Mutating a minibinder against a DUF4157 protein

Our target is a DUF4157 domain-containing protein from Oscillatoriales, possibly just one domain of it.

Target sequence: MLISRKVNLIGACLGFVTVGFGAFSNPMINPESHTCPDVQTIGGQICRGRVPKEMPEEAWGQFGAVAYQAAAEVMRGNNAEPQALTETQKEYLRPHFGDLVDRVEVVYNATLMEDWVAASFKINVGESNAQVYGNTIYIKKEMKEKDFEQLVLLSHELIHCQQHERLGSLGNFGYHYFKEYKKAGETYRNNQMEVEAFDFEKEFAEWLSKKMPGSYRPR

Starting binder sequence: MVELAQLSDDEFALTYYDKDDGKTYYYIYKKNGELLTVNGIPATEEDKKKFKEVLVLKIVQLFFN

Predicted structure:
Amino acid sequence: MLISRKVNLIGACLGFVTVGFGAFSNPMINPESHTCPDVQTIGGQICRGRVPKEMPEEAWGQFGAVAYQAAAEVMRGNNAEPQALTETQKEYLRPHFGDLVDRVEVVYNATLMEDWVAASFKINVGESNAQVYGNTIYIKKEMKEKDFEQLVLLSHELIHCQQHERLGSLGNFGYHYFKEYKKAGETYRNNQMEVEAFDFEKEFAEWLSKKMPGSYRPR
Amino acid sequence: MVELAQLSDDEFALTYYDKDDGKTYYYIYKKNGELLTVNGIPATEEDKKKFKEVLVLKIVQLFFN
């Protein structure tokens, strides 16, 4: 977790901005040296007058476009082949999503991105229940096709599949997701793309509780 | 520690401090994802592989922030 509001935990908290400091704290604005760092470094670029643009939303979007595609490749490479939704699952989801249910695929018992990061970088960042990349949904748990909670989870991820199809590509999805993430103050629950999915899942859960008597638990 | 900067309309910087080797990596890349340089040196294929891993690390850190 980045702790720029308190202390940057990742930077060992030597002023918490030291990583950014290392990239942009070049003393080469001192003309007495008569030299700048290597032109190929960020410090060298800054010393020679190439000023980074102010970058809250557009840079986050452009990062998202590139990084989300990379993440999709990692997820595909570290998981089993996906499978179609079952006819039972489609029965519950099709009234809300139409033919989208025929275009999406799911991996159950998935290794999620945070699991890959923990193995690759020895960093434990948290846990999630599911992740989606394009029309492929990765779910941590085993398939339970009539499970109320898993159907609600699928409804949330299908909103993201819908967003993906509207946006046209993984790159466009990543761009808009992280641009909205930055606009939301870097807060997952306030990201408008997540707000849309959470708002829908409430409506879907209410609808589903009427289709599955005795399955709704308001806790 | 991963930080983002935009250098131009088509060029971006991603910095990463690797605590295991004590080095800071300055990735300059294009809008289309093409990695250009690492610490001022034209990127090798090995650099491109590490860059992809760092991108994924950063996205995960943001997701769980």

The structures are computed, and the effect of each mutation is inferred from how a prediction rates the interface, so nothing here is measured.

Step 1. We begin with Ala5 to Trp, in the binder's first strand, where the alanine rests against the target's Phe24. Predicted binding is essentially unchanged. The binder shifts and the large indole ring meets the target's Pro52 instead, apparently trading one nonpolar contact for another. We keep the starting design.

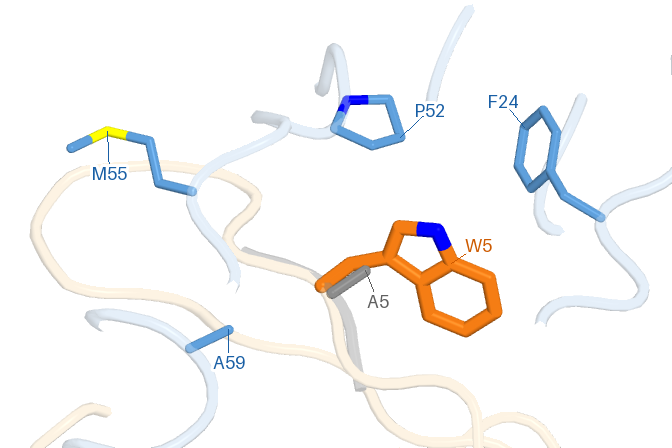
Ala5 to Trp near the target's Phe24 and Pro52, with the old side chain in gray, the new one in orange and target residues in blue. Only one of the repeated predictions is pictured each time, with dashes for its possible hydrogen bonds; some don't hold up in repeat predictions, and the text doesn't count them.

Step 2. Next comes Phe64 to Arg, at the end of the binder's helix. The ring lies against the target's Glu114 and its loop from Val125 to Ser128. The variant is predicted to bind about as well. Arginine finds no lasting partner, but the binder's Ile59 reaches the target's Met113, and its Phe63 reaches Phe178 and Tyr181, which may compensate. Phenylalanine stays.

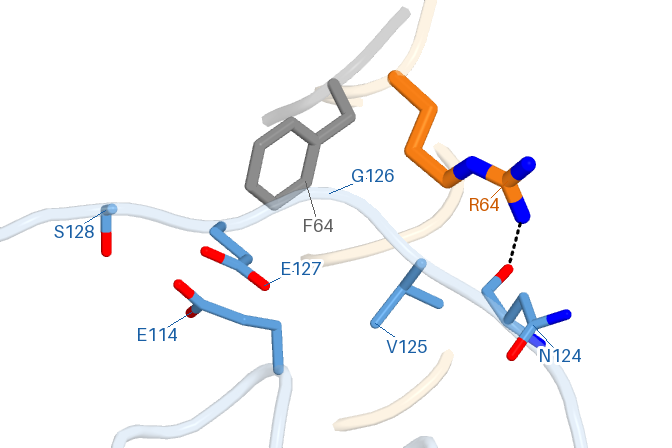
Phe64 to Arg beside the target's Glu114 and residues Asn124 to Ser128.

Step 3. Now take Val2 to Ala, in the binder's opening loop, where valine has no regular contact with the target. This design is predicted to bind better, and it becomes the best design so far. Alanine makes no lasting contact either. The binder resettles, bringing Ile59 against the target's Met113 and its own Phe63 against Phe178. Those contacts also appeared in step 2 without a net gain, so the cause remains unclear.

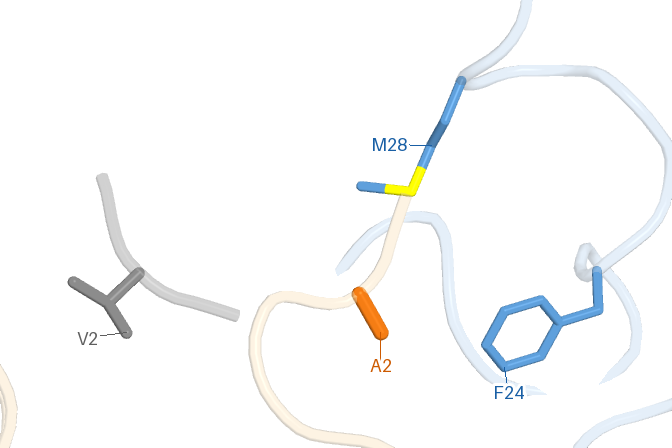
Val2 to Ala near the target's Phe24 and Met28, with the old binder laid onto the new pose.

Step 4. With Ala2 in place, we try Gly33 to Leu. This binder loop residue only grazes the target's Val66. The mutant is predicted to bind worse, so glycine stays. Leucine does reach the target's Phe63 and Val66, but the binder's Tyr29 and Leu55 lose Val66, and its Phe12 moves from Gln62 to Met55. The added bulk probably displaces its neighbours, and the loop may also need glycine's backbone freedom.

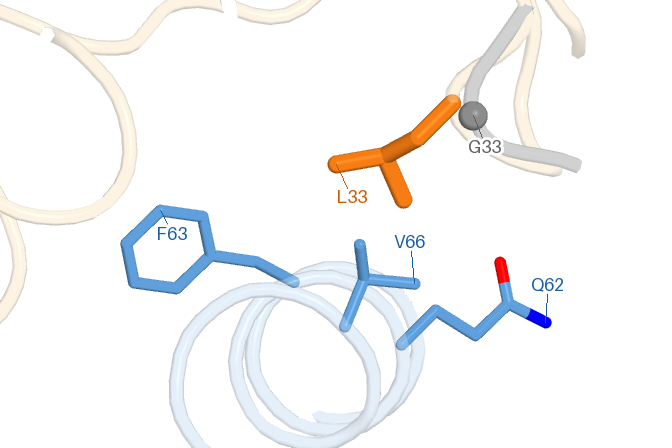
Gly33 to Leu by the target's Gln62, Phe63 and Val66, with the old binder laid onto the new pose.

Step 5. Ile41 to Leu changes a binder loop residue that sits away from the target. The prediction hardly moves. Leucine is also out of reach, and although the binder's Leu7 slips off the target's Pro52, exchanging these similar side chains seems to matter little. We keep isoleucine.

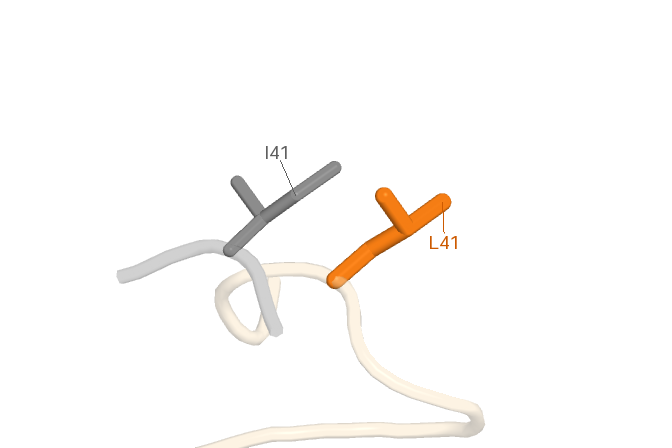
Ile41 to Leu, with no target residue close enough to be drawn.

Step 6. Back on the binder's helix, we make Phe63 to Leu. The ring touches the target's Met113, Tyr177 and Phe178, while the backbone hydrogen-bonds to Tyr181. With leucine, the design is predicted to bind better, and we carry it forward alongside Ala2. The new side chain keeps Phe178 and picks up the target's Phe16. A smaller, still hydrophobic residue may fit more comfortably among these aromatic rings.

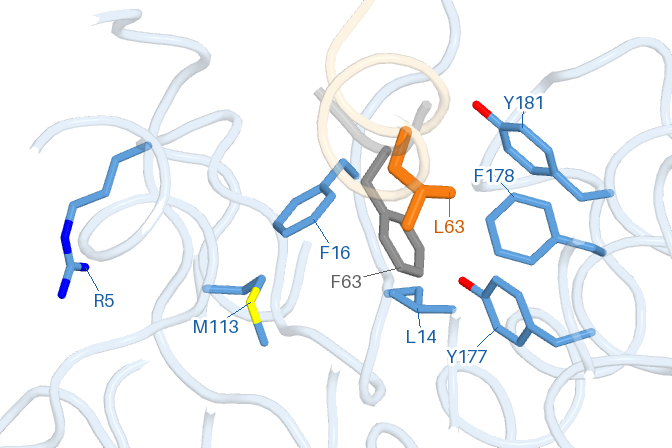
Binder Phe63 to Leu among the target's Phe16, Met113, Tyr177, Phe178 and Tyr181.

Step 7. Consider Lys31 to Arg, in a binder loop. Lysine leans on the target's Gln62 and hydrogen-bonds to it through the backbone. Predicted binding stays level. Arginine keeps those interactions, adds a further hydrogen bond to Gln62 and forms a salt bridge with the target's Glu58. Such polar bonds compete with water, which may be why they bring no gain. Lysine remains.

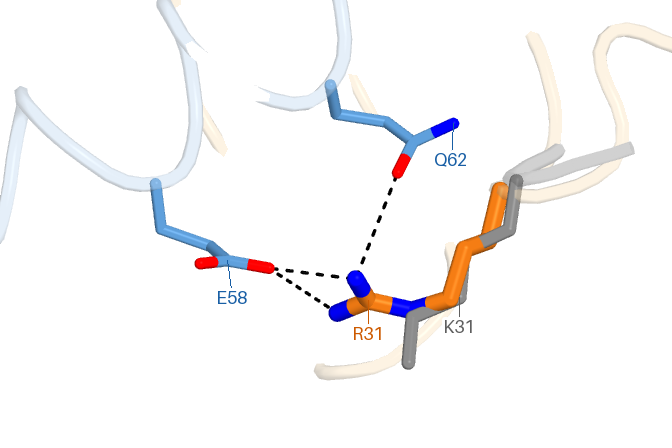
Lys31 to Arg beside the target's Glu58 and Gln62.

Step 8. We turn to Ile59 to Asp, in the binder's helix. Isoleucine nestles among the target's Phe63, Ala67, Tyr68 and Phe178. The variant is predicted to bind far worse and is dropped. It cannot be placed on the target with confidence, so we have no new contacts to read. Most likely, burying a negative charge in this hydrophobic pocket costs too much.

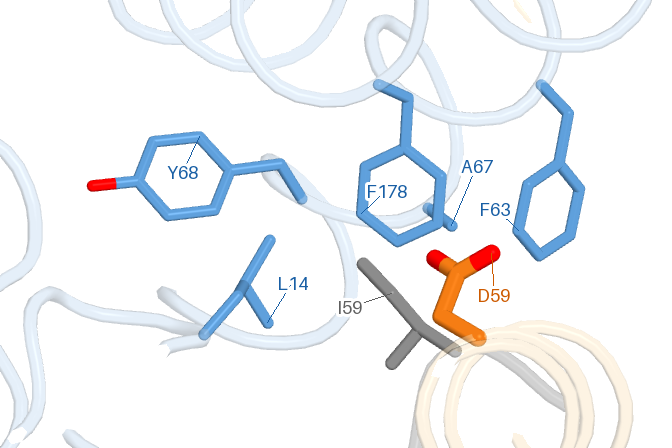
Ile59 to Asp near the target's Phe63, Ala67, Tyr68 and Phe178, with the variant laid onto the earlier design's pose.

Step 9. Earlier in the same helix comes Lys52 to Arg. Lysine touches the target's Ala70 and forms a salt bridge with Glu73. The two versions are predicted to bind about equally. Arginine gives up Ala70 but preserves the salt bridge, suggesting that either positive side chain can serve. We stay with lysine.

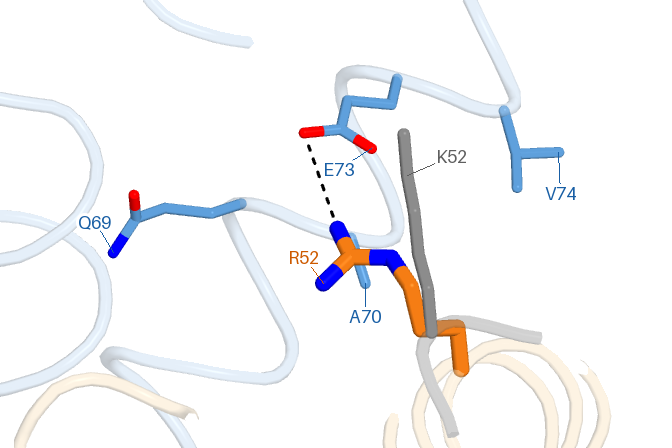
Lys52 to Arg beside the target's Ala70 and Glu73.

Step 10. In the binder's second strand we try Tyr17 to Gln, replacing a ring that touches the target's Asn26. There is no clear change in predicted binding. Glutamine makes no consistent contact, so the touch on Asn26 probably contributes little. The mutation is not kept.

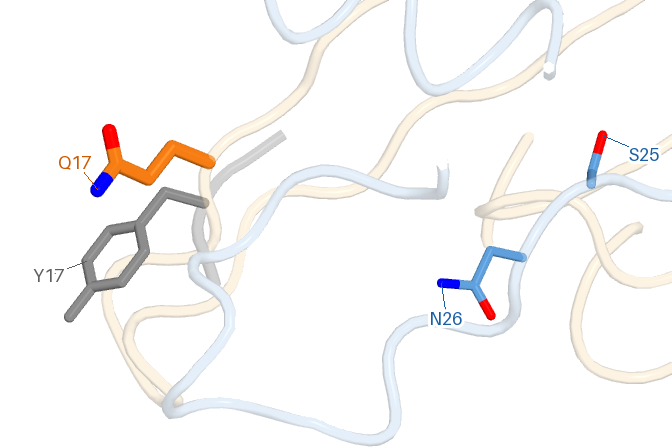
Tyr17 to Gln near the target's Ser25 and Asn26.

Step 11. One strand further on is Tyr29 to Ile, where the binder's tyrosine lies against the target's Val66. This one is predicted to bind far worse, and tyrosine stays. Isoleucine does not hold on to the target, and the binder's first strand rearranges: Gln6 loses its backbone hydrogen bond with the target's Lys53, and Leu4 moves from Trp60 to Met55. The ring may help support the binder's sheet in a way that a shorter, branched residue cannot.

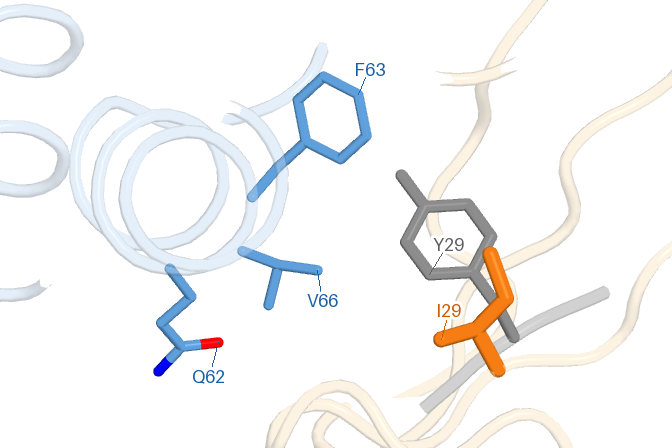
Tyr29 to Ile by the target's Gln62, Phe63 and Val66.

Step 12. We revisit the helix end with Phe64 to Asn. The binder's ring here covers the target's Glu114 and Val125 to Glu127. The design is predicted to bind worse, so we retain phenylalanine. Asparagine offers a hydrogen bond to the backbone of Val125, perhaps too little to replace that broad contact. Arginine lost the same contact without penalty in step 2, however, so the cost may depend on how the rest of the binder adjusts.

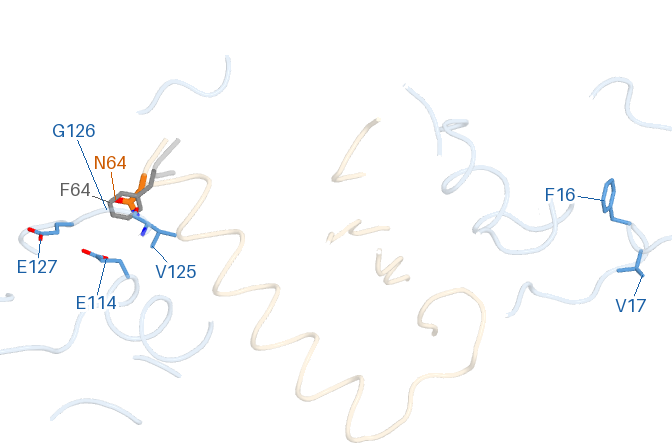
Phe64 to Asn beside the target's Glu114, Val125, Gly126 and Glu127.

Step 13. Glu3 to Asn removes a charge from the binder's first strand, at a residue with no regular target partner. Binding is predicted to be much the same. Asparagine just brushes the target's Val17, probably too lightly to matter, and we leave glutamate in place.

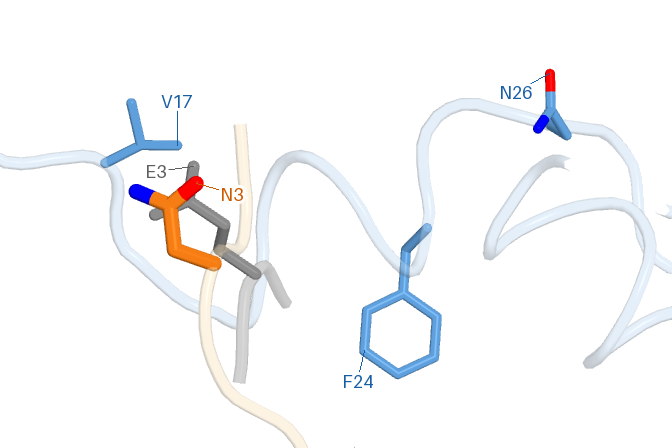
Glu3 to Asn near the target's Val17, Phe24 and Asn26.

Step 14. Now we make Ile59 to Met, where the binder's isoleucine meets the target's Phe63, Ala67, Tyr68 and Phe178. The result is predicted to bind better, and Met59 joins Ala2 and Leu63 in the best design so far. Methionine keeps all those partners and extends to Ala71. Long, flexible and uncharged, it plausibly fills the pocket more fully. Elsewhere, the binder's Leu4 and Phe12 gain the target's Met55, and Tyr16 gains Phe121. The binder's Tyr29 leaves Val66, so losing that contact alone is unlikely to explain step 11.

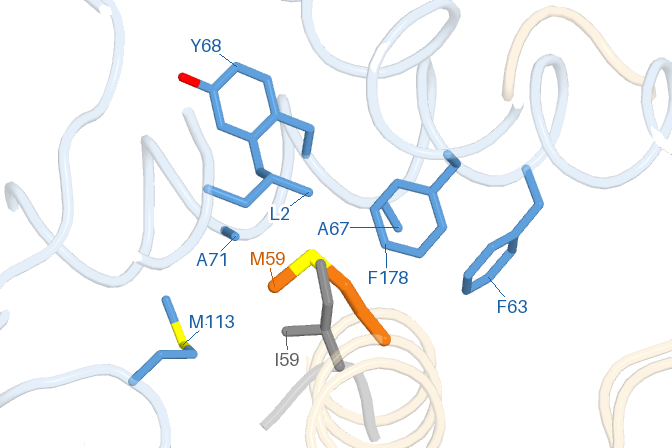
Ile59 to Met among the target's Phe63, Ala67, Tyr68, Ala71 and Phe178.

Step 15. Glu3 to Lys reverses the charge of a binder residue that now skims the target's Phe24. Predicted binding holds steady. Lysine only glances off the target's Ile46 and Gly49. Together with step 13, this suggests that charge matters little at this position. Glutamate stays.

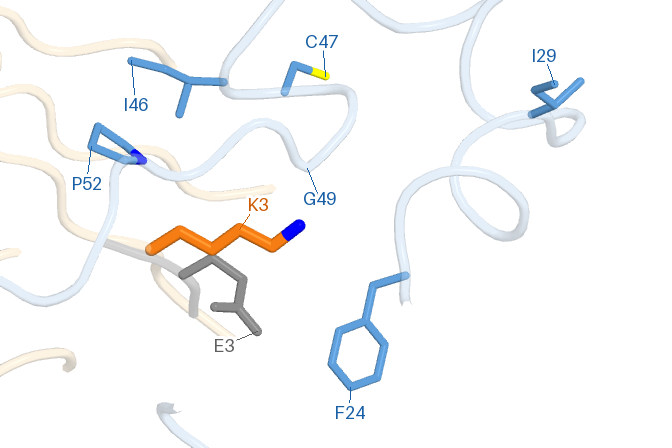
Glu3 to Lys near the target's Phe24, Ile46 and Gly49.

Step 16. At the binder's very tip, we try Met1 to Leu. Methionine rests on the target's Ile123. The swap makes no real difference to predicted binding. Leucine rests there too, and the binder's Glu3 picks up the target's Ile42. Either hydrophobic residue seems adequate, and we keep methionine.

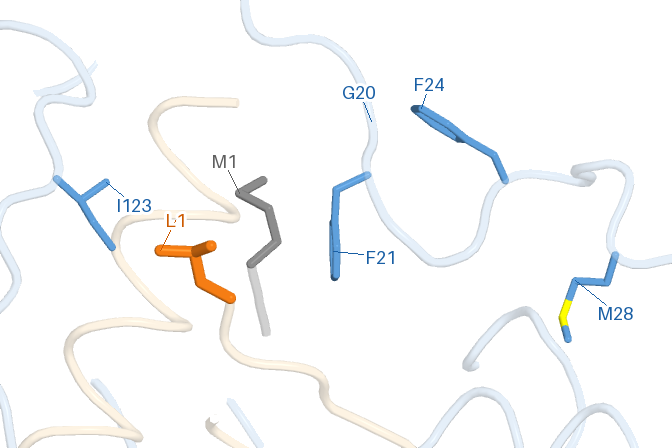
Met1 to Leu near the target's Phe24 and Ile123.

Step 17. Next is Lys31 to Leu, in the binder loop where lysine lies along the target's Gln62. The mutant is predicted to bind far worse and is set aside. Leucine still touches Gln62, while the binder's Leu63 loses its backbone hydrogen bond to the target's Tyr181. These contacts hardly account for so large a drop. Since arginine was tolerated, the position may need a long, positive side chain near the target's Glu58.

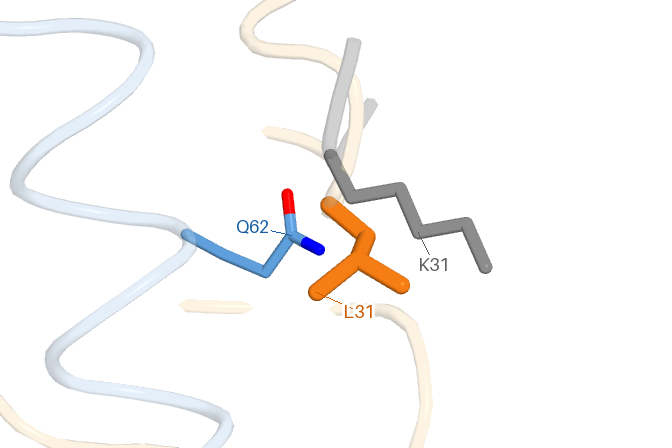
Lys31 to Leu beside the target's Gln62.

Step 18. Leu62 to Ile alters a binder helix residue that touches the target's Trp60, Phe63 and Phe178 and hydrogen-bonds through its backbone to Tyr181. It is predicted to bind comparably. Isoleucine keeps all of this and also leans on Tyr181, so either shape seems to suit the aromatic patch. The binder's Leu63 again loses its hydrogen bond, which argues against that loss explaining step 17. Leucine stays.

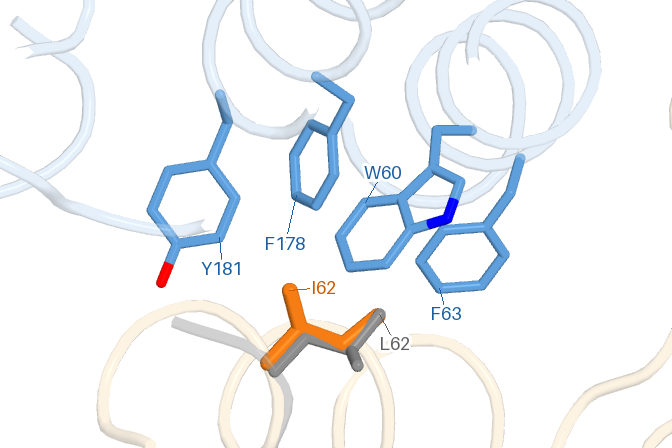
Leu62 to Ile among the target's Trp60, Phe63, Phe178 and Tyr181.

The best design overall comes from step 14 and carries Val2 to Ala, Phe63 to Leu and Ile59 to Met. It is predicted to bind far better than the starting design, with a confidently modelled interface.

Final binder sequence: MAELAQLSDDEFALTYYDKDDGKTYYYIYKKNGELLTVNGIPATEEDKKKFKEVLVLKMVQLLFN

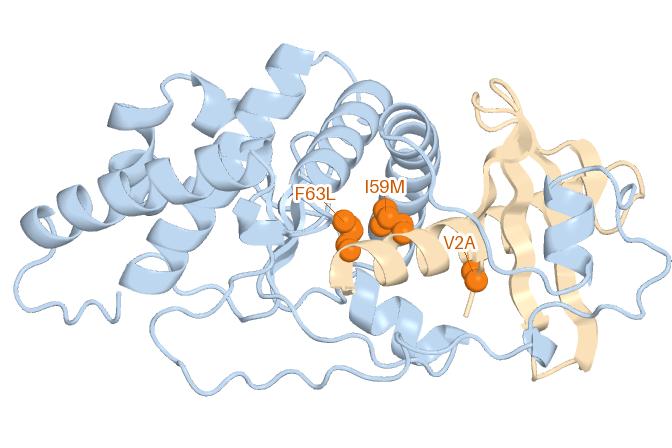
The whole final complex, with the target in pale blue, the binder in pale orange and the side chains that differ from the start as orange spheres.

So what does this target want? The predictions favor a helix that lays hydrophobic side chains along its nonpolar and aromatic surface. At binder position 59, methionine does best of the residues tried, in the pocket lined by the target's Phe63, Ala67, Tyr68, Ala71 and Phe178. Beside the target's Phe178 and Tyr181, they favor leucine over phenylalanine at binder position 63 and accept leucine or isoleucine at 62. The binder's Phe64 covers the loop around the target's Val125. Binder residues Leu55, Val56, Leu57 and Val60 extend the hydrophobic face, though none was varied.

Around that core, the predictions favor lysine or arginine at binder position 31, by the target's Gln62, and accept either at 52, opposite Glu73. They also favor the binder's Tyr29, Gly33 and Ala2, the last for unclear reasons, while positions 1, 3, 5, 17 and 41 tolerate the changes tried. Above all, they warn against aspartate at 59, isoleucine at 29 and leucine at 31, and less strongly against leucine at 33 and asparagine at 64.